Scientist: The target is a MarR family transcriptional regulator from a Gemmatimonadota bacterium, and the binder is a 90-residue minibinder.

Target sequence: MDKHRRGELTDRFVSVVDQLNRLMSGGNWVRLRILDLNVHHVNTLQVLNQNGPLRMSTIADHLGSTQSHATNVVKKLVDRKYLNRKSDPDDRRVVICEITAMGKLIADRYMELVTQRATSMAEVWDEEQLESVVACLELFCRDGAASRDRSGSGSG

Starting binder, the first incumbent: MEPDLTPEDRALLERIRSAESKEEKEEILRDDDVYEAFMEYSRRQGISEEEAKDAYLNFYEQAAAAPEDEREALGREYLEIAREAAERGR

The predicted pose of the binder on its target:
């Protein structure tokens, strides 16, 4: 592929990614605003729903943020009864967070809304188009995950 | 989009808001066929009966306690979450 063609396709790809981000944000996040939750709150609920109880430091790592920011996110979720906080029985200085039944139902609902949105978007493609999109996106997601794993593996 | 709260739902949330004890709120909510379906769905999800009862009550309490200027949207959202779970229990 010549340099001009790749440049043209890359520009179109950047534009499509930008538009996709806006579409996903506008549709799926309106309900989060009604609950006064942002993406960090929802991500925290999802991580705890998927992994069970976690330390505050692990939550901060997931958010890519300071422990102070993670503490504020968790405080709101605890105040709303979506999470519980407790001390680690082995070290009372360590805070362990776990999702409540209310939090689980909220997390499951928002995951389902994401699924419904993605399904509706995929329905505009025929089989060949959808297969191509999936193949390309899987390469992108795998490279991102492999980058994180290689950093961790290289350390260990 | 779903419409605003029905008159029946507004009345229900007002009863919850006016109740003086957790036990009174639980009695108000227990007489609803939505409640039984919600409990069945929760059981299927591995949620204990006690946790499911607390979650159901918390959805309605938070809907009822919503700030006045947000009460319709917030109340509707909490009720929809509980009712969608209940529909899966049917």
């Amino acid at each position: 592929m010549d340099k001009h063609r790749r440049g043209e396709l890359t520009d179109r790809f950047v534009s499509v990614v930008d538009q996709l981000n806006r579409l996903m944000s506008g549709g799926n996040w309106v309900r989060l605003r009604i609950l006064d939750l942002n993406v960090h709150h929802v991500n925290t609920l999802q991580v705890l729903n998927q992994n069970g109880p976690l330390r505050m430091s692990t939550i901060a790592d997931h958010l890519g943020s300071t422990q102070s920011h993670a503490t504020n996110v968790v405080k709101k979720l605890v105040d709303r009864k979506y999470l519980n906080r407790k001390s680690d029985p082995d070290d009372r200085r360590v805070v362990i967070c776990e999702i409540t039944a209310m939090g689980k139902l909220i997390a499951d609902r928002y995951m389902e809304l994401v699924t419904q949105r993605a399904t509706s978007m995929a329905e505009v493609w025929d089989e060949e188009q959808l297969e191509s999109v999936v193949a390309c996106l899987e390469l992108f997601c795998r490279d991102g995950a492999a980058s994180r794993d290689r950093s961790g593996s290289g350390s260990g | 989009m779903e419409p605003d709260l029905t008159p029946e739902d507004r009345a229900l949330l007002e009863r919850i808001r006016s109740a003086e004890s957790k036990e009174e709120k639980e009695e108000i909510l227990r007489d609803d066929d939505v409640y039984e379906a919600f409990m069945e769905y929760s059981r299927r999800q591995g949620i204990s009966e006690e946790e499911a009862k607390d979650a159901y009550l918390n959805f309605y309490e938070q809907a009822a306690a919503a700030p006045e200027d947000e009460r319709e949207a917030l109340g509707r959202e909490y009720l929809e979450i509980a009712r969608e779970a209940a529909e899966r229990g049917r």

The structures here, and every effect on binding, are presumably reasonable guesses from a structure prediction model; nothing has been measured. Trial 1 makes three changes to the binder: E51→D + Y78→G + E80→K. E51 is in helix 4, the other two in helix 5. How does it fare?

Colleague: It is predicted to bind far worse, so the incumbent stays. In the incumbent, binder Y78 lies against target L35 and M102 and hydrogen-bonds to target Y82, while binder E80 forms salt bridges with target R31 and R109. E51 only grazes target A101. With the three changes, the model no longer settles on a way of docking the binder, so there are no new contacts to read. A likely reason is that glycine has no side chain to replace the tyrosine ring, and lysine brings positive charge towards two arginines. The trial can't divide the blame.

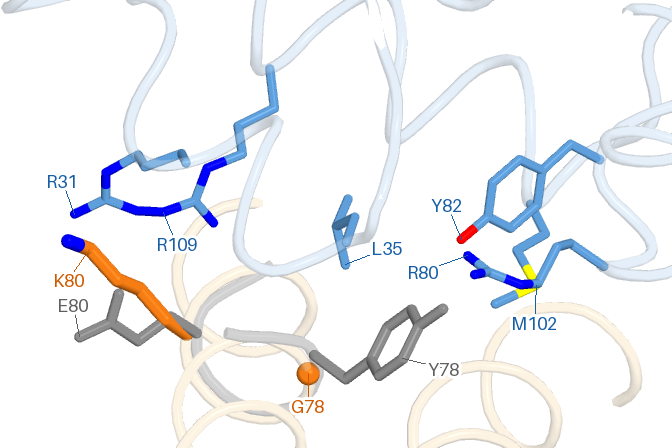
Y78→G and E80→K, with the old side chains in gray, the new ones in orange and target residues R31, L35, R80, Y82, M102 and R109 in blue, the variant laid onto the earlier design's pose. The close-ups each come from a single predicted structure, whose polar contacts are dashed; only those that persist from model to model count as bonds in the text.

Scientist: Trial 2 trims two side chains, Q62→A + E77→D, in helices 4 and 5. Does the binder tolerate that?

Colleague: No, a large predicted loss, and the incumbent is unchanged. Q62's side chain hydrogen-bonds to the backbone of target R80. E77 rests on target R31, I34 and L35 and forms salt bridges with R31 and R109. The variant has no dependable docked pose. Alanine cannot make Q62's hydrogen bond, and aspartate keeps E77's charge on a shorter side chain, so lost reach may be the problem. Which change matters more is unresolved.

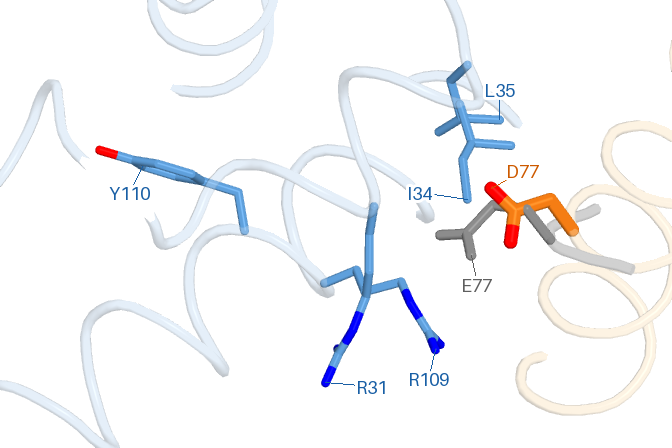
E77→D in the binder, with target residues R31, I34, L35, R109 and Y110.

Scientist: Trial 3 is a single change in helix 3, S42→L. What does a greasy residue do there?

Colleague: It is predicted to bind better, and the S42→L design becomes the incumbent. S42 has no steady contact with the target; L42 packs against target L105. The likely reason is simple: leucine offers a greasy surface to another leucine, which serine can't. The surroundings shift too. Binder Q45 now rests on target K104, and E51 packs on A101 and hydrogen-bonds to its backbone, while binder I47 lets go of A101.

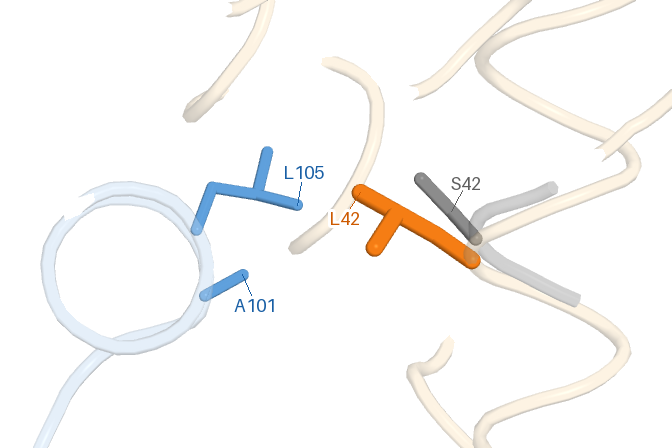
S42→L in the binder, with target residues A101 and L105.

Scientist: Trial 4 reverses a charge near the end of helix 5: R88→E. What happens?

Colleague: The variant is predicted to bind much more weakly, and the incumbent stays. R88 forms a salt bridge with target E112, whereas E88 sets a negative charge beside that negative residue. Repulsion is the natural inference. The disturbance spreads: binder E77 and E80 both lose their salt bridges with target R109, and A85 comes off L105. E84 gains packing on R109, which doesn't make up for it.

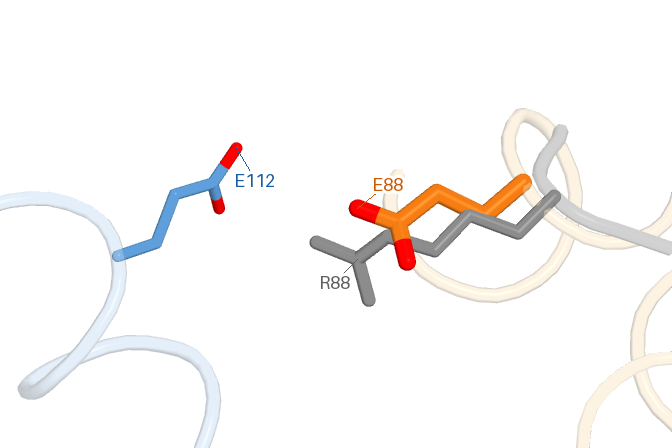
R88→E in the binder, with target residue E112.

Scientist: Trial 5 changes L74→H, also in helix 5. Can histidine stand in for leucine?

Colleague: Not according to the prediction, which shows a large loss; the incumbent is kept. L74 packs on target L35, and with H74 the docked arrangement is no longer reliable. Histidine is more polar than leucine, so it probably suits this greasy neighbour poorly. Since this is the only change, the loss belongs to it.

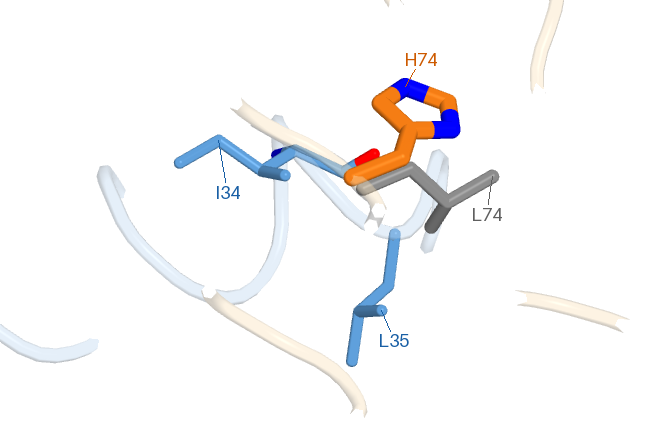
L74→H in the binder, with target residues I34 and L35.

Scientist: Trial 6 is S21→T, in a loop. Any effect?

Colleague: Essentially none is predicted, and the incumbent remains. Neither S21 nor T21 holds a steady contact with the target. The two side chains are also alike, differing by one methyl group, so a neutral result is unsurprising.

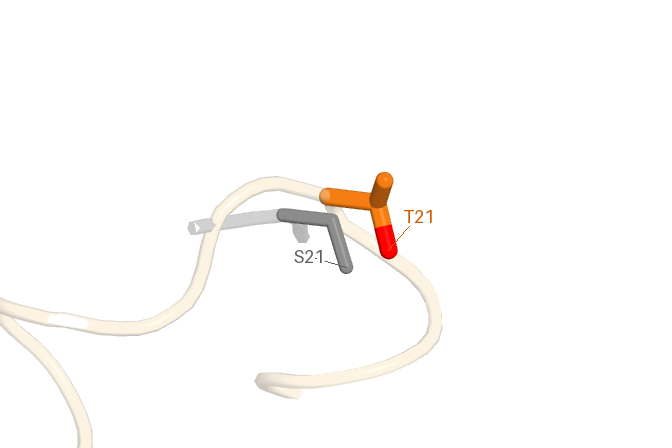
S21→T in the binder, with no target residue close enough to be drawn.

Scientist: Trial 7 pairs F38→W in helix 3 with Q62→N in helix 4. One ring grows and one amide shrinks. How do they do together?

Colleague: Badly: the pair is predicted to bind far worse, and the incumbent holds. W38 still packs on target L105, as F38 does. N62 only skims target R80, Y82 and M102, and the hydrogen bond Q62 makes to R80's backbone is gone. Binder Q45 also loses K104, though I47 regains A101. Asparagine's shorter side chain may fall short, but tryptophan's bulk could also contribute, and the trial doesn't separate them.

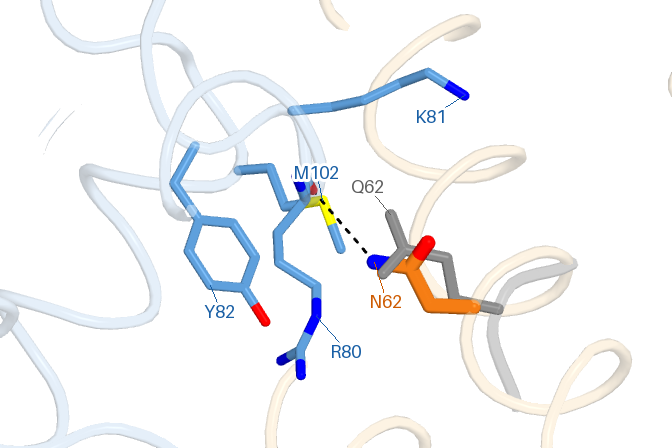
Q62→N in the binder, with target residues R80, K81, Y82 and M102.

Scientist: Trial 8 makes three changes, A55→M + N58→W in helix 4 and L74→N in helix 5. What comes of it?

Colleague: A large predicted loss; the incumbent doesn't change. A55 sits on target A101 and M102, N58 on M102, and L74 on L35. The variant has no trustworthy pose, so its own contacts are unknown. Two side chains become much bulkier where the incumbent's are small, and a greasy one becomes polar. Crowding and lost greasy contact are both plausible, and the result can't be pinned on one change.

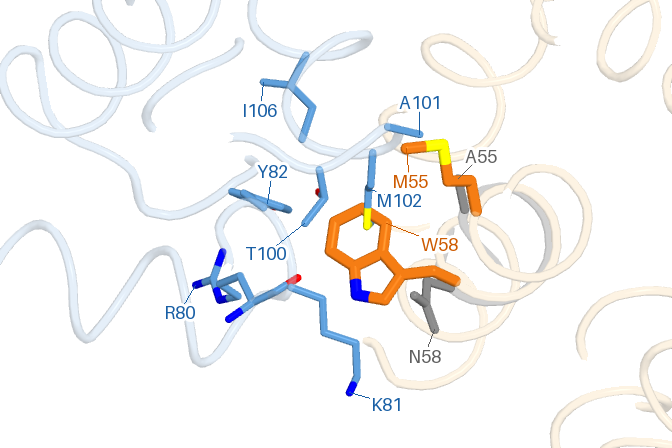
A55→M and N58→W in the binder, with target residues R80, K81, Y82, T100, A101, M102 and I106, the variant laid onto the earlier design's pose.

Scientist: Trial 9 makes two small changes in helix 5, A73→T + Y78→F. The second removes just a hydroxyl. Does that matter?

Colleague: The pair is predicted to bind far more weakly, leaving the incumbent in place. T73 still packs on target I34, as A73 does. F78 keeps L35 but loses both M102 and the hydrogen bond to target Y82, which phenylalanine has no hydroxyl to make. Binder A85 also comes away from L105. The lost contacts point towards position 78, but A73→T came along, so that remains a suspicion.

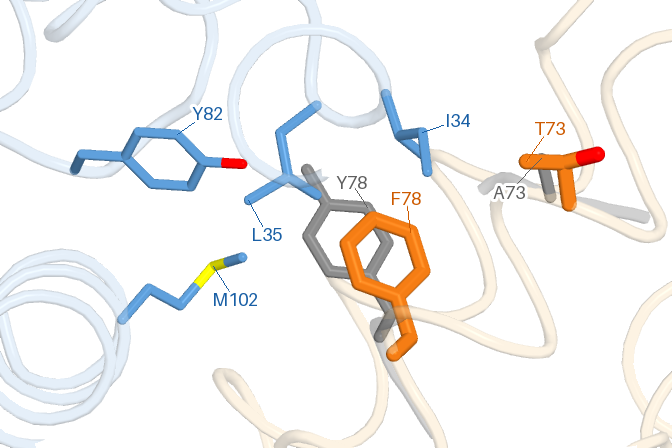
Y78→F and A73→T in the binder, with target residues I34, L35, Y82 and M102.

Scientist: Trial 10 tests N58→R alone, in helix 4. Does a long, charged side chain help?

Colleague: It is predicted to bind worse, a clear loss though not among the largest, and the incumbent stays. R58 actually touches more of the target than N58, packing on K81 as well as M102. But K81 is positive, so arginine probably meets an unfavourable charge there. Binder Y78 also loses its packing on M102. More contact isn't always better contact.

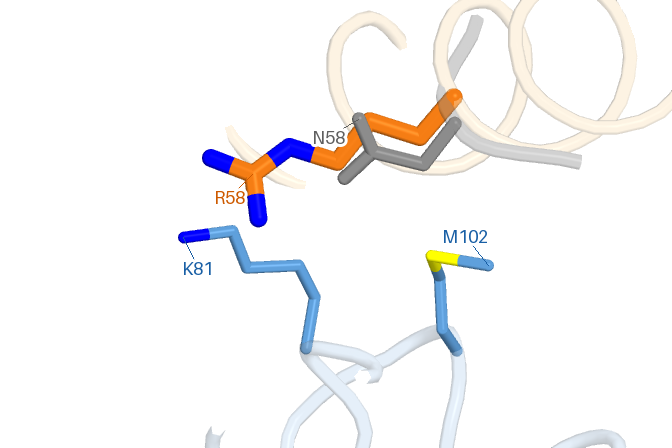
N58→R in the binder, with target residues K81 and M102.

Scientist: Trial 11 changes two charged residues in helix 5 while keeping their charges: E84→D + R88→K. Is anything different?

Colleague: Yes, there is a predicted gain, and this design is the new incumbent. The contacts don't explain it, though. D84 keeps the salt bridge with target R109, and K88 keeps the one with target E112. All that can be said is that both charge pairings survive the swap, and that the two changes share the credit.

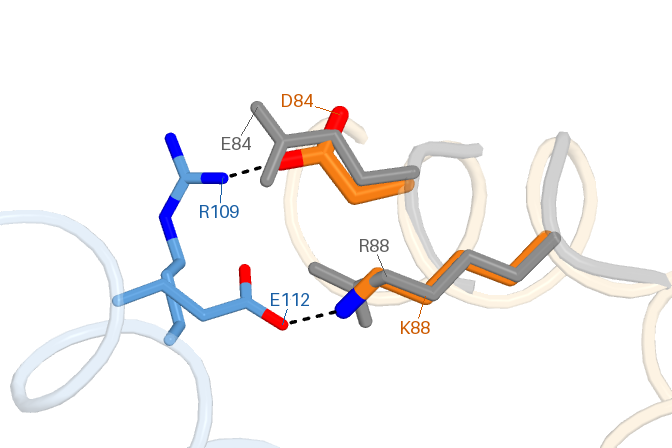
E84→D and R88→K in the binder, with target residues R109 and E112.

Scientist: Trial 12 works near the start of the chain, with M1→S in the loop and D9→E in helix 1. What is the outcome?

Colleague: No real difference is predicted, so the incumbent is retained. Neither position has a steady contact with the target, before or after. Binder L74 does lose its packing on target I34 and L35 in this model, yet the predicted binding hardly moves, and the contacts don't say why.

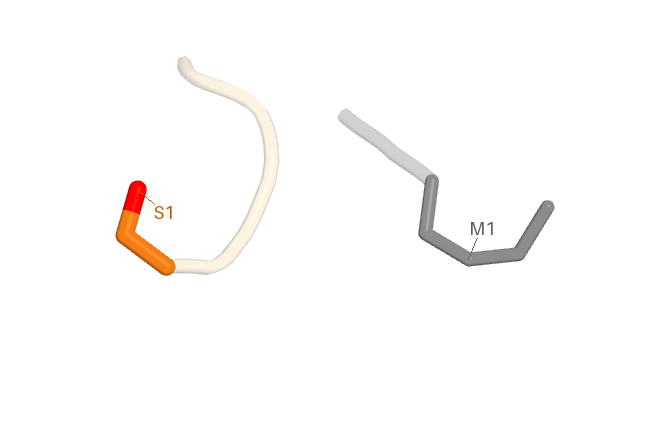
M1→S in the binder, the old binder laid onto the new pose, with no target residue close enough to be drawn.

Scientist: Trial 13 shortens one acid in helix 5: E80→D. Does it behave like the other acids there?

Colleague: It is predicted to bind about as well as the incumbent, which stays. E80 forms salt bridges with target R31 and R109, while D80 just brushes R109. Aspartate is shorter, which may explain the lost reach. Yet losing those salt bridges costs almost nothing in the prediction, so E80 seems less essential than its contacts suggest.

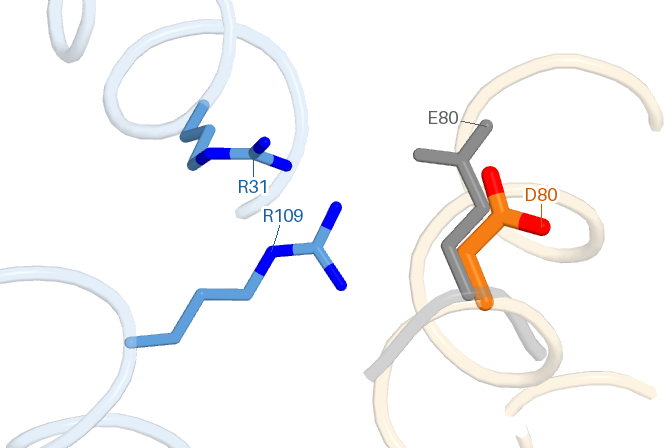
E80→D in the binder, with target residues R31 and R109.

Scientist: Trial 14 changes three helix 4 residues: A55→F + N58→Y + F59→P. How does that turn out?

Colleague: With a large predicted loss, and the incumbent is untouched. A55 packs on target A101 and M102, N58 on K81 and M102, and F59 on M102, L105 and I106. No reliable pose comes back for the variant. Proline tends to disrupt a helix, and here it also removes an aromatic ring, so it is a strong suspect. The two added rings may crowd the site as well, and the trial can't tell these effects apart.

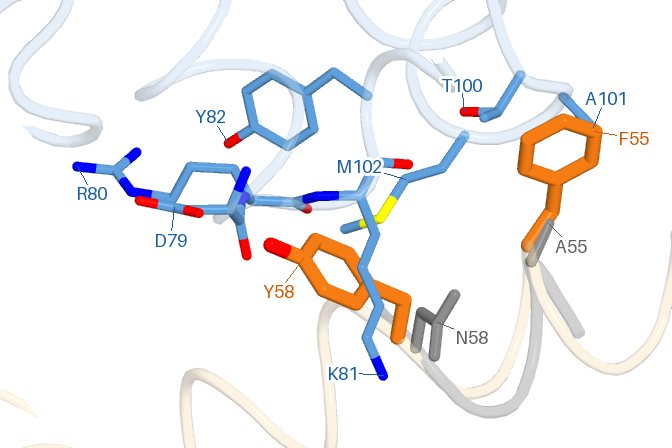
A55→F and N58→Y in the binder, with target residues D79, R80, K81, Y82, T100, A101 and M102, the variant laid onto the earlier design's pose.

Scientist: Trial 15 combines F38→L + Y41→K in helix 3 with E77→D in helix 5. What is the verdict?

Colleague: It is predicted to bind far worse, and the incumbent carries on. F38 and Y41 both pack on target L105, and E77 lies on R31, I34 and L35 with salt bridges to R31 and R109. The docking is again uncertain once all three change. Two aromatic rings are gone from around L105, one replaced by a charged lysine, which probably weakens that greasy patch. The share due to each change is unknown.

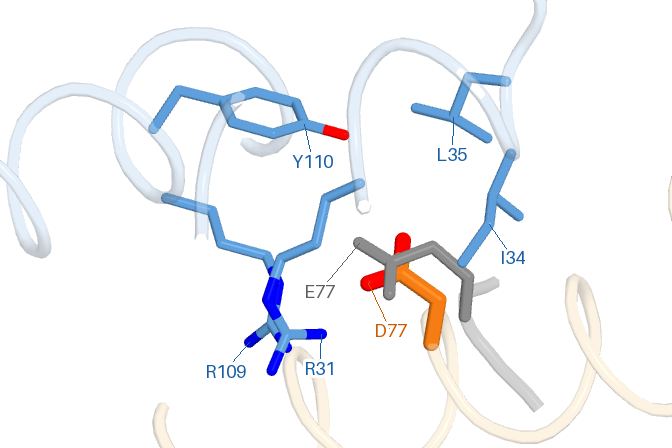
E77→D in the binder, with target residues R31, I34, L35, R109 and Y110, the variant laid onto the earlier design's pose.

Scientist: Trial 16 looks at position 38 by itself, with F38→H. Is a different ring good enough?

Colleague: No; the predicted loss is large, and the incumbent stands. F38 packs on target L105, but H38 scarcely meets it. Histidine's ring is smaller and more polar, so it is likely a poor partner for leucine. Binder E77 also loses I34, and A85 loses L105. Here the loss does belong to position 38.

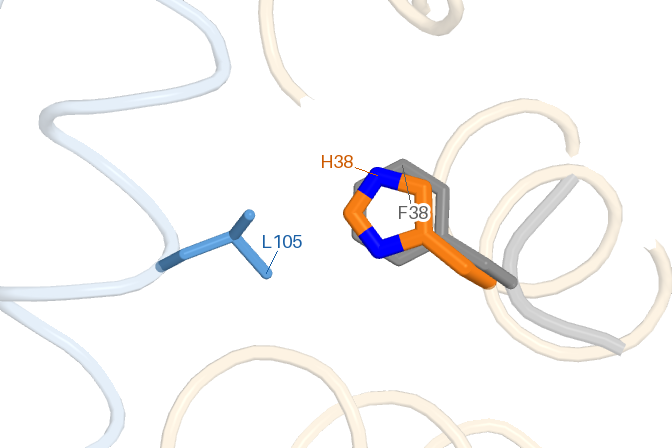
F38→H in the binder, with target residue L105.

Scientist: Trial 17 removes three acids at once: E2→P in the loop before helix 1, E26→L in helix 2 and E80→S in helix 5. What does the prediction say?

Colleague: It is predicted to bind more tightly, and the triple change becomes the incumbent. E2 has no steady contact, while P2 packs on target R31. S80 swaps E80's salt bridges with R31 and R109 for a hydrogen bond to R109. L26, like E26, doesn't steadily touch the target, and binder L74 loses L35. The new contact at P2 may help, but no trial isolates it, so the gain belongs to the set.

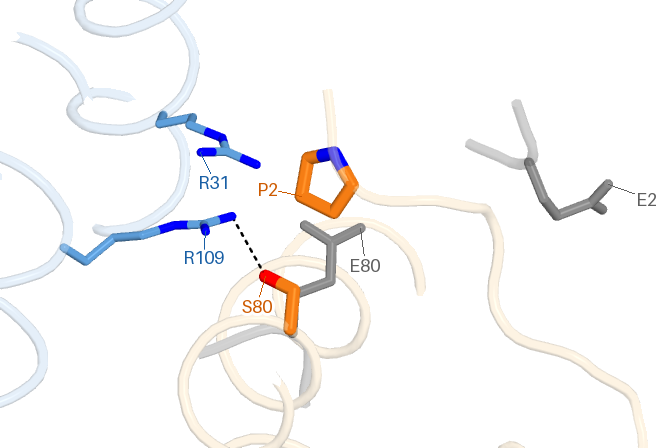
E80→S and E2→P in the binder, with target residues R31 and R109.

Scientist: Trial 18 changes P2→L in the loop, plus E51→S + F59→W in helix 4. Does it improve on that?

Colleague: No, it brings a large predicted loss, and the incumbent is kept. W59 holds everything F59 does, namely M102, L105 and I106, and adds target Y82. Elsewhere contacts thin out: L2 hardly reaches R31 or R109, and S51 loses the packing on A101 and the hydrogen bond to its backbone. Binder A55 and Y78 both leave M102, and Y78 drops its bond to Y82. Serine is shorter than glutamate, which may explain the loss at 51, but the three changes can't be separated.

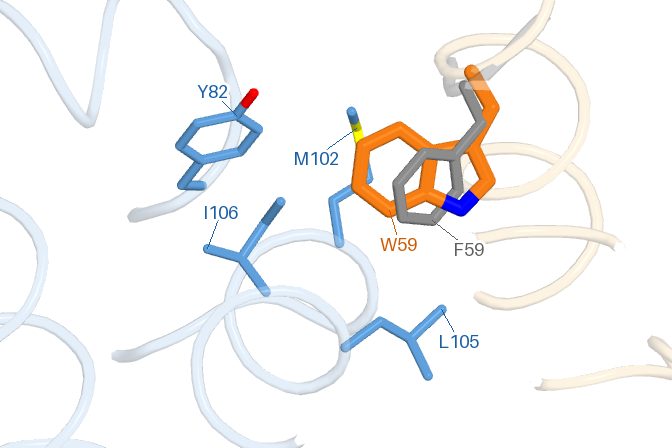
F59→W in the binder, with target residues Y82, M102, L105 and I106.

Scientist: Which design is the best overall, then?

Colleague: The one from trial 17. It carries S42→L, E84→D, R88→K, E2→P, E26→L and E80→S, and is predicted to bind far better than the starting design.

Final binder: MPPDLTPEDRALLERIRSAESKEEKLEILRDDDVYEAFMEYLRRQGISEEEAKDAYLNFYEQAAAAPEDEREALGREYLSIARDAAEKGR

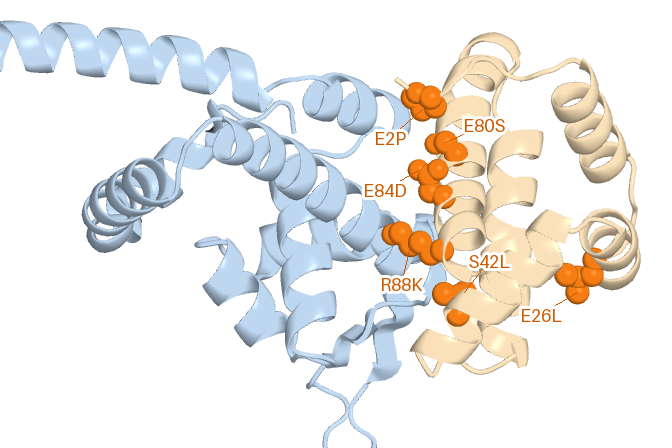
The whole final complex, with the target in pale blue, the binder in pale orange and the side chains that differ from the start as orange spheres.

Scientist: So what does this target want from a binder?

Colleague: Going by the predictions, first a greasy face from helix 3 onto target L105. Phenylalanine is favored at 38, where histidine alone costs a lot, and leucine at 42 is a gain. Position 74 favors leucine over histidine, even though its modelled contacts come and go.

Helix 4 favors fit over bulk. A55 and N58 stay small in the best design; arginine at 58 is worse by itself, and larger residues at both positions appear only in failed combinations. F59, Q62 and E51 look worth keeping for their contacts with the target, but they too were changed only in company.

On helix 5, Y78 offers both a ring and a hydroxyl, and both seem useful, though no trial isolates them. Charges should oppose the target's: an acid at 84 facing R109, and a base at 88 facing E112, where glutamate is strongly disfavored. E77 probably needs its full length, since both combinations with aspartate fail. Position 80 is more forgiving: aspartate is neutral, and serine sits within a winning set.

What to avoid, then, is polar residues against L105, like charges near K81 or E112, and proline or excess bulk in helix 4, with the caution that the proline and most of the bulky residues were never tried alone.